A nanobody against the strand face of an LppA-like lipoprotein

The site on this LppA-like lipoprotein from Curtobacterium posed a problem of mixed chemistry. Its strands interspersed charged and polar side chains with nonpolar ones, while a neighbouring loop presented two aromatic rings. A binder had to cover these surfaces without leaving buried polar groups unpartnered.

Target sequence: MTPEEAQRDALTLLDQTTASADLDWSSPGEPVSKECPKGVRYQYMVHAPVTSKQAELADSLSEFWRSRGLEVERSQQDFGSKYGRVYGATAKADGNAGAAFEITNGNALVSVNSQCVAGSPDDE

Starting nanobody sequence: DVQLVESGGGLVQPGGSLRLSCAASESILSDLSAAWYRQGPGEQRELVAVIFFDGERYYADSVKGRFTISRDNAKNMVYLLMSNLRPEDTAVYYCNRLGQKPWGQGTQVTVSS

The predicted pose of the binder on its target:
Amino acid sequence: MTPEEAQRDALTLLDQTTASADLDWSSPGEPVSKECPKGVRYQYMVHAPVTSKQAELADSLSEFWRSRGLEVERSQQDFGSKYGRVYGATAKADGNAGAAFEITNGNALVSVNSQCVAGSPDDE
Amino acid sequence: DVQLVESGGGLVQPGGSLRLSCAASESILSDLSAAWYRQGPGEQRELVAVIFFDGERYYADSVKGRFTISRDNAKNMVYLLMSNLRPEDTAVYYCNRLGQKPWGQGTQVTVSS
């Protein structure tokens, strides 16, 4: 798999994820390149405001990722008045590709990571 | 599987300092939020500190002003700097993603004269 194919696969999952939830998602910018054992992995991240129904959003995103065959692990933790209850999940695919979300009392964040592919981290 | 490995624990005198480290075998820790938990003898596991994806930090009241959570995304590391340690800080410390299973083996911190 080439770096370009890895980036395209990650962006496809991200686009499908945001399409499954009707929120005002930011645009993904340039990926962040990250070191991994076989070379390089690409991370894309988007966020959206969320004013209510955070638990339902967490369930919906988790169900979507499971429908795509990902292994999903959920978590949550209460952080008092400033942060509220934060819902999190990670979703694992083959080749160490994956996704994660965090949903706070004001924001949802989605991160998608590509497979690790041959190459080196290059910010250009 | 991503494996989280805690280290840096040990025996320290009251008032002393330690820095705990959490390493991931892959870069998953640089995703969103990371947290430290602790479990003292006969106690339930409790949240100690969080560093959120946006860099904001949360601390349990019992450690505010004494502990600092940080991370280095380039090295896939999360740290907990513990200062002015007290006997009640004695526990096994775990790094984790907001309570997500599985938990690591943890690292033992013992504060004793």

All structures were modelled, and every effect described here was computed from them rather than measured. Residues are numbered sequentially along each chain, without an antibody numbering scheme. Each candidate was made from, and compared with, the best design up to that point, termed the parent sequence. All mutations were in the nanobody's binding loops, CDR1 to CDR3.

1. The first candidate, E26L+S27D, altered CDR1, where Glu26 formed a salt bridge with target Arg41 and a hydrogen bond to Asn96, and Ser27 rested against Lys34. Affinity was expected to remain about the same, and the parent sequence was kept. Leu26 lay against target Pro37, Asp27 still met Lys34, and binder Asp31 gained contact with Gln43. The new packing may have offset the lost polar bonds.

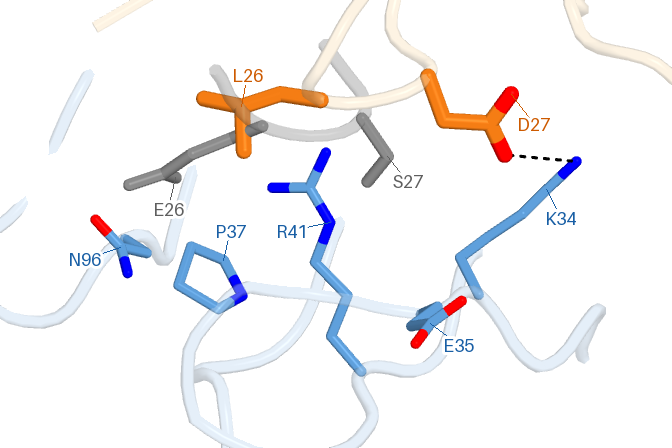
E26L+S27D near target Lys34, Pro37, Arg41 and Asn96, with old side chains in gray, new ones in orange and target residues in blue. Here and below, any dashes link polar atoms that lie close in one sampled model; only those that persist from model to model count as bonds in the text.

2. In F53I+L98K, CDR2 residue Phe53 had touched target Leu109, and the backbone of CDR3 residue Leu98 had hydrogen-bonded to Ser75. No appreciable change in affinity was predicted, and neither mutation was retained. The complex could not be modelled reliably, so the tie said little about either position.

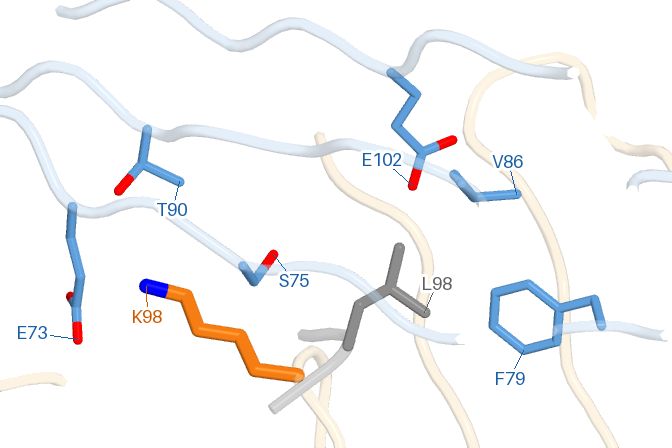
L98K with target Ser75, Phe79, Val86, Thr90 and Glu102.

3. L32T replaced a CDR1 leucine that lay across target Ala100, Glu102 and Leu109. The mutation was expected to reduce affinity and was discarded. No dependable binding geometry emerged, though threonine's branching close to the backbone may have suited this loop poorly.

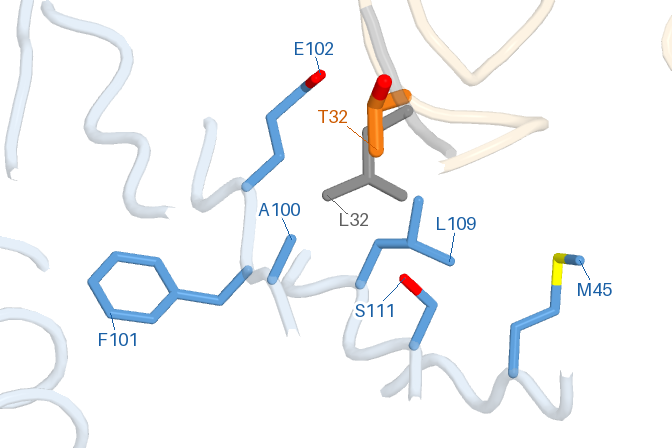
L32T beside target Ala100, Glu102 and Leu109.

4. D31K reversed the charge of a CDR1 aspartate that only grazed target Lys34, Gln43 and Met45. Predicted affinity fell, and the parent sequence stood. The binding mode was uncertain, but a long cationic side chain may have been crowded here or repelled by Lys34.

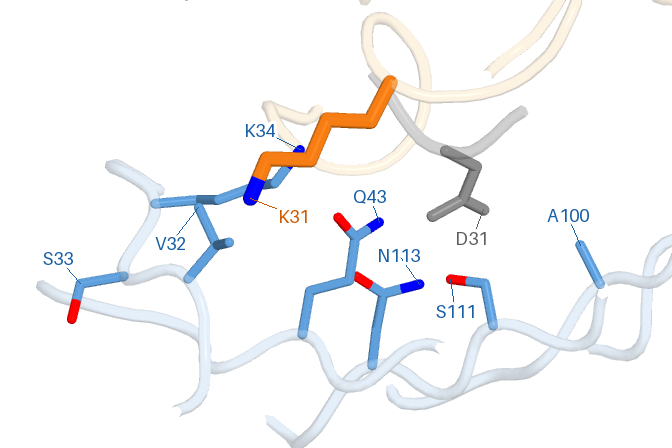
D31K, with the variant laid onto the earlier design's pose, near target Lys34 and Gln43.

5. D31G removed the same loosely engaged side chain altogether. This was expected to enhance affinity greatly, and the candidate became the parent sequence. Gly31 merely brushed target Met45, but its neighbours gained contacts: Glu26 a salt bridge with target Lys92, Ile28 packing against Gly98, and Ser30 a backbone hydrogen bond to Gln43. The hydrogen bonds from Glu26 to target Asn96 and from Leu98 to Ser75 were lost. Glycine probably let CDR1 settle differently while avoiding the cost of partly burying a charge.

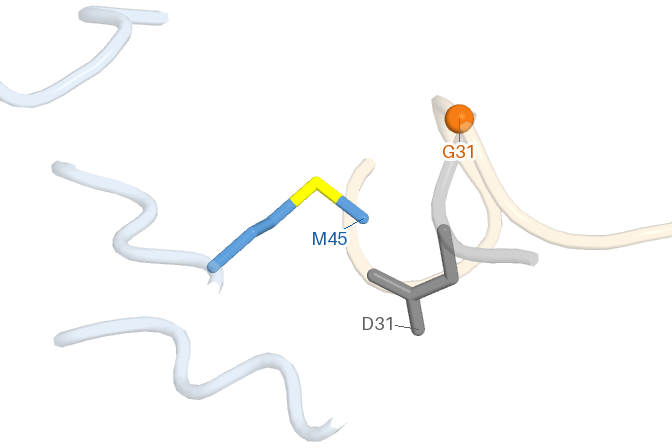
D31G, with the old binder laid onto the new pose, beside target Met45.

6. F52D put a carboxylate in place of the CDR2 ring that met target Phe79 and Tyr83. A large reduction in affinity was predicted, and the mutation was dropped. Although the model gave no trustworthy arrangement, a small charged group was presumably a poor substitute against two aromatic rings.

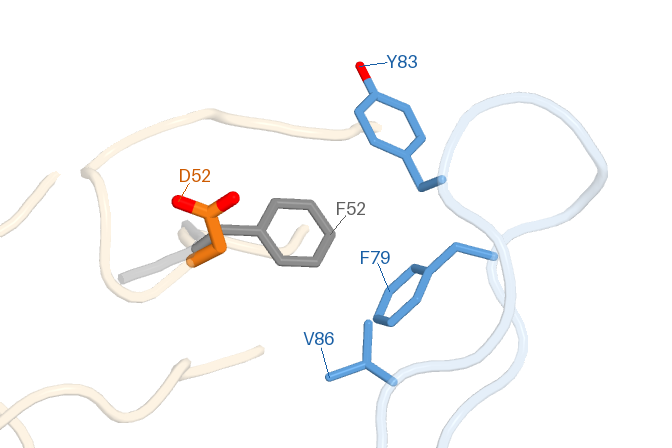
F52D, with the variant laid onto the earlier design's pose, near target Phe79, Tyr83 and Val86.

7. E56R+Y58W changed two CDR2 residues: Glu56, by then only skimming target Tyr83, and Tyr58, which leaned on Phe79 and Tyr83. The pair was expected to enhance affinity, and both mutations were carried forward. Arg56 lay against Tyr83 and hydrogen-bonded to target Asn105, while Trp58 covered both rings. Binder Phe53 gained target Ala108, Glu26 switched its salt bridge from Lys92 to Arg41, and Ile28 left Gly98 and Asn113. Arginine's reach and tryptophan's broad face both plausibly helped, but their contributions were not separated.

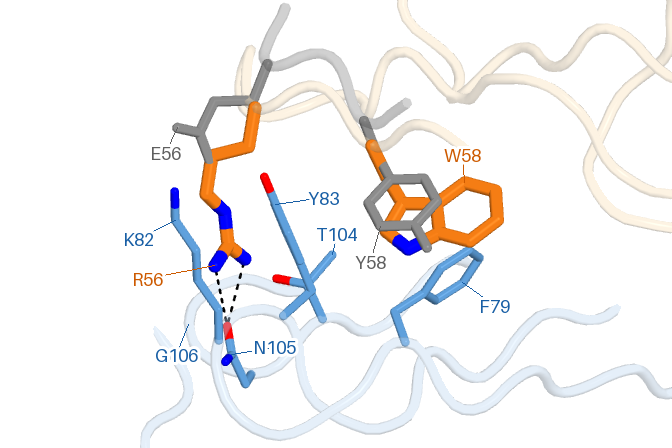
E56R+Y58W with target Phe79, Tyr83 and Asn105.

8. L32I+S33I targeted CDR1, where Leu32 contacted target Glu102 and Leu109, and Ser33 hydrogen-bonded to Glu102 through both backbone and side chain. Expected affinity dropped sharply, leaving the parent sequence in place. Ile32 kept both contacts and Ile33 kept the backbone bond, but the hydroxyl bond disappeared and binder Phe53 lost target Ala108. Placing hydrocarbon against the carboxylate was a likely cost, although branching at position 32 could also have contributed.

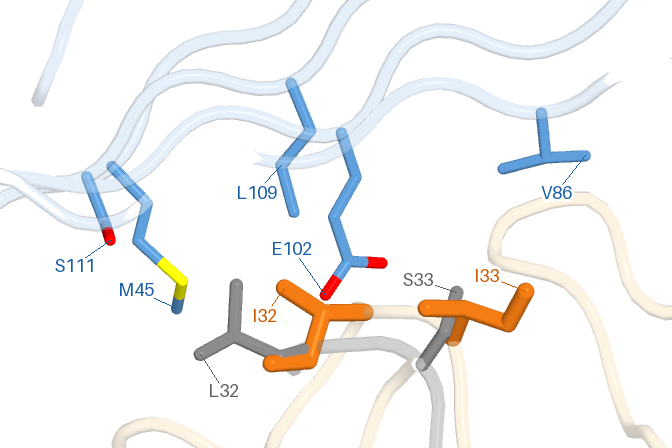
L32I+S33I against target Glu102 and Leu109.

9. L32G deleted the side chain that touched target Glu102 and Leu109. Affinity was predicted to be essentially unchanged, and leucine was kept. Gly32 had only marginal contact with either residue, suggesting that leucine's packing was dispensable in this parent sequence. The earlier result with threonine may therefore have reflected an awkward shape more than lost nonpolar surface.

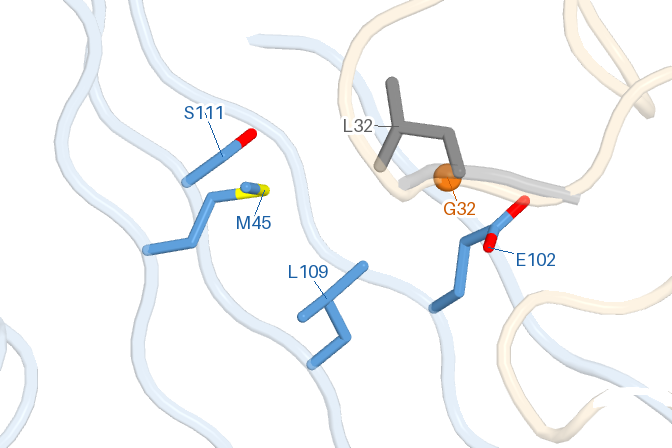
L32G near target Met45, Glu102 and Leu109.

10. D54H+W58F exchanged CDR2 residues Asp54, at the fringe of target Thr104 and Asn107, and Trp58, which covered Phe79 and Tyr83. Together they were expected to reduce affinity greatly and were not adopted. His54 met Asn107, but Phe58 scarcely reached Phe79. Binder Tyr37 gained a hydrogen bond to target Gln77, and Leu98 reached Val86. However, binder Phe52 lost Val86, Phe53 lost Ala108, and Arg56 lost its bond to Asn105. Either the smaller ring or the replacement of aspartate could have loosened CDR2.

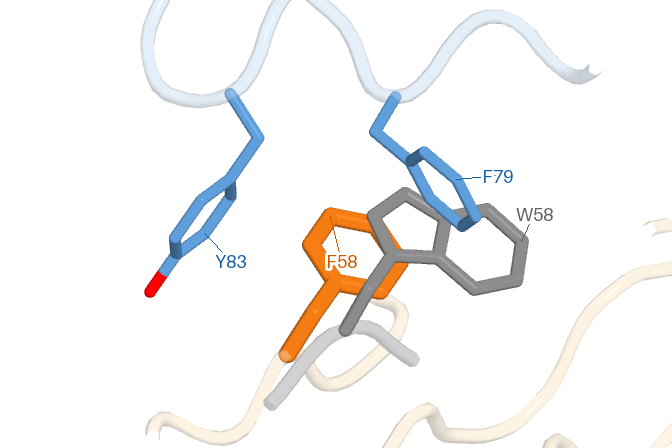
W58F beside target Phe79 and Tyr83.

11. F52N introduced a neutral amide where the phenyl ring contacted target Phe79, Tyr83 and Val86. The predicted loss of affinity was large, and Phe52 was retained. No reliable complex was obtained. Because asparagine fared much as aspartate had, removal of the large nonpolar ring seemed a better explanation than charge.

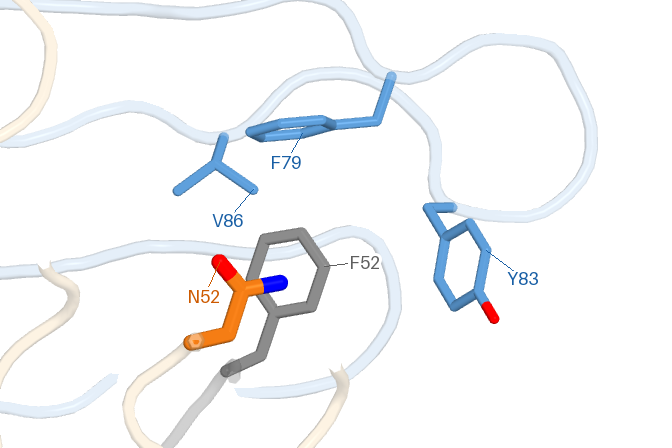
F52N with target Phe79, Tyr83 and Val86.

12. F53Y added a hydroxyl to a ring that now spanned target Glu102, Thr104, Asn107, Ala108 and Leu109. It was expected to reduce affinity, so the parent sequence remained. Tyr53 hydrogen-bonded to Asn107 and still touched Thr104 and Leu109, but no longer packed against Glu102 or Ala108. The new bond apparently did not repay the poorer seating of the ring.

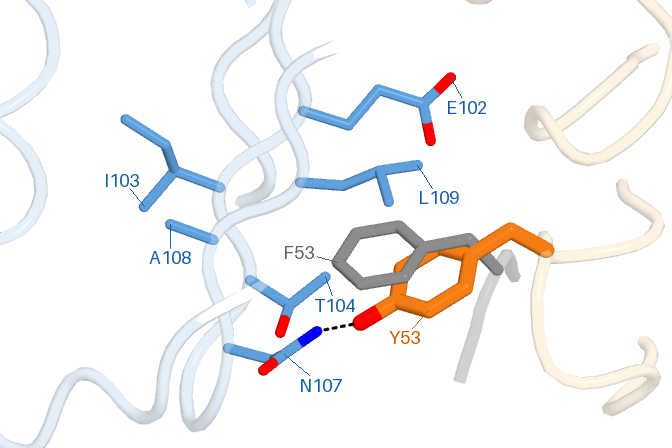
F53Y among target Glu102, Thr104, Asn107, Ala108 and Leu109.

13. F53I, now made alone, replaced the same broadly engaged ring with a branched aliphatic group. A steep fall in affinity was predicted, and the candidate was set aside. Ile53 reached only target Leu109, and binder Arg56 lost its bond to Asn105. Hydrophobicity alone thus seemed insufficient. The tie in candidate 2 had involved a second mutation, an uncertain model and a parent sequence in which Phe53 touched less of the target.

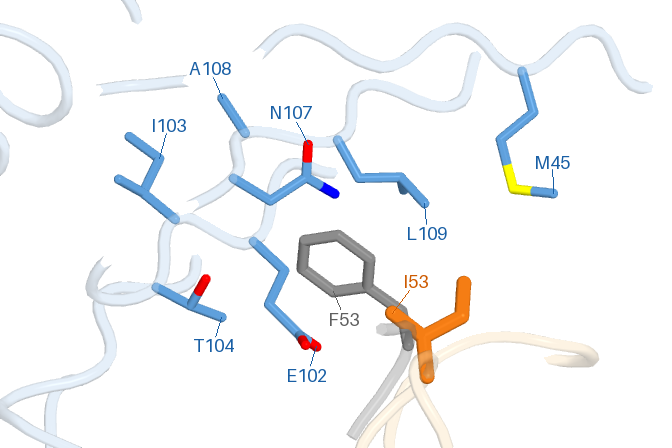
F53I with target Glu102, Thr104, Asn107 and Leu109.

14. D54T substituted the aspartate lying at the edge of target Thr104 and Asn107. Affinity was expected to decrease, and Asp54 stayed. Thr54 only grazed Asn107. Binder Ser30 gained a backbone hydrogen bond to target Gln43 and Leu32 reached Ala100, but Phe52, Phe53 and Arg56 lost Val86, Ala108 and Asn105, respectively. The same losses had accompanied D54H+W58F, suggesting that aspartate helped shape CDR2 despite little direct contact.

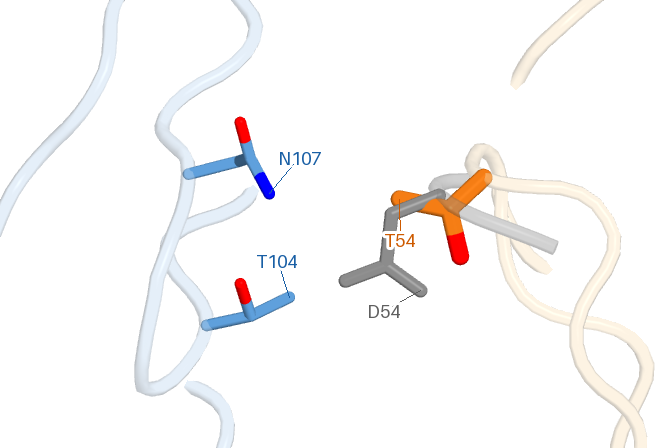
D54T near target Thr104 and Asn107.

15. G99F placed a ring at a CDR3 position that had no persistent contact with the target. The mutation was expected to enhance affinity and entered the parent sequence. Phe99 spread over target Ser75, Gln76, Gln77, Val86 and Gly88, while binder Leu32 lost contact with Glu102. The ring probably covered unused strand surface, left accessible by the absence of a side chain at Gly88.

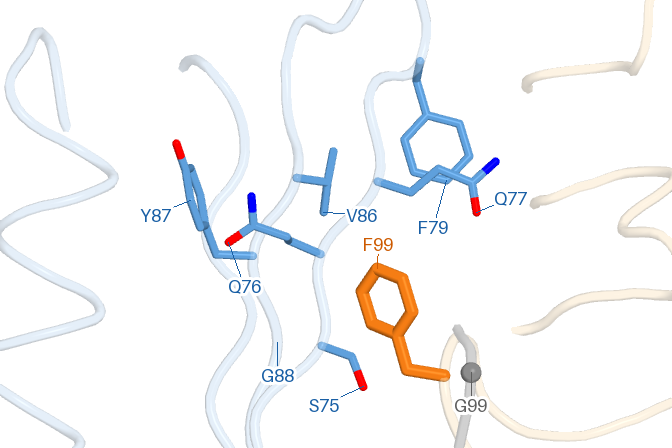
G99F over target Ser75, Gln76, Gln77, Val86 and Gly88.

16. L32P+F99L changed Leu32, which touched target Leu109, and Phe99, which lay on the patch around Gln76 and Val86. Lower affinity was predicted, and neither change was kept. Pro32 contacted target Met45 and Leu109. Leu99 touched Ser75, Gln76 and Val86 and formed a backbone hydrogen bond to Ser75, but missed Gln77 and Gly88; binder Phe53 also lost Ala108. Reduced coverage or proline's constraint on CDR1 could have been responsible.

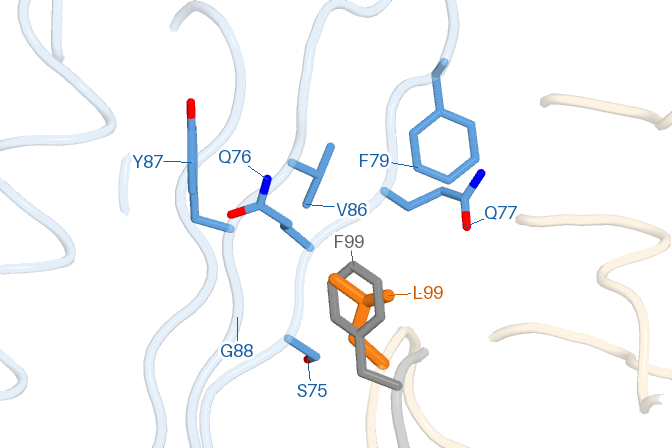
F99L with target Ser75, Gln76, Gln77, Val86 and Gly88.

17. S33H+D54Y enlarged Ser33, hydrogen-bonded to target Glu102, and Asp54, loosely adjacent to Thr104 and Asn107. The combination was expected to reduce affinity markedly and was rejected. His33 touched Glu102 without either hydrogen bond, and Tyr54 remained peripheral. Binder Arg97 gained a salt bridge with Glu102, Phe52 reached Thr104, and Arg56 reached Lys82, whereas Ser27, Phe52 and Phe53 lost Lys34, Val86 and Glu102, respectively. Lost hydrogen bonds and a disturbed CDR2 were both plausible causes.

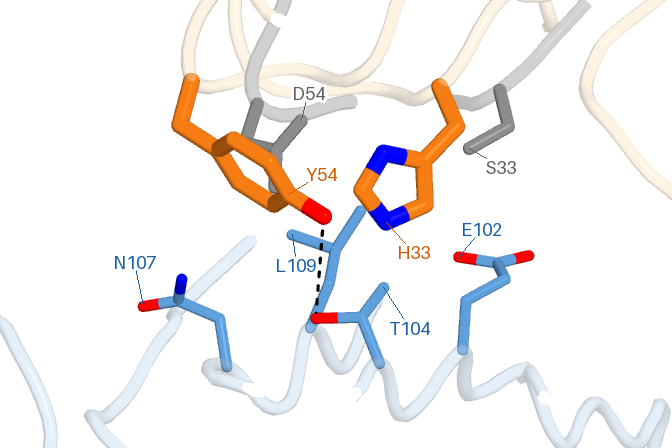
S33H+D54Y near target Glu102, Thr104, Asn107 and Leu109.

The best design overall was candidate 15, carrying D31G+E56R+Y58W+G99F. Its interface was modelled with confidence, and its predicted affinity was far greater than that of the starting nanobody.

Final sequence: DVQLVESGGGLVQPGGSLRLSCAASESILSGLSAAWYRQGPGEQRELVAVIFFDGRRWYADSVKGRFTISRDNAKNMVYLLMSNLRPEDTAVYYCNRLFQKPWGQGTQVTVSS

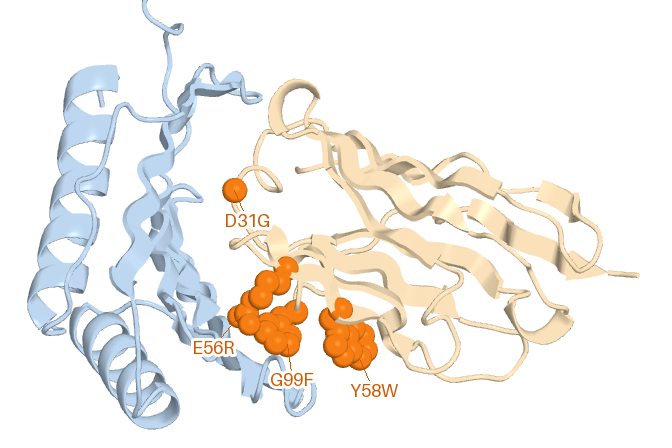
The final complex, with the target in pale blue, the binder in pale orange and side chains that differ from the start as orange spheres.

The predictions favored an interface carried by aromatic side chains. Binder Phe52 and Trp58 covered target Phe79 and Tyr83, supported by Leu47, Val50 and Leu98 against Phe79. Binder Phe53 spanned the surface from target Glu102 to Leu109, and Phe99 covered the strands around Gln76 and Val86. Among polar residues, the models favored Ser33 for hydrogen bonding to target Glu102 and Arg56 for reaching Tyr83 and Asn105, although the evidence for these two and for Trp58 came from paired mutations. Gly31 and Asp54 appeared to serve loop shape, while the Glu26 salt bridge and Leu32 packing seemed dispensable where tested. The predictions argued against lysine at binder position 31, threonine at 32 or 54, small polar residues at 52, tyrosine or isoleucine at 53 and, less certainly, bulky replacements for Ser33.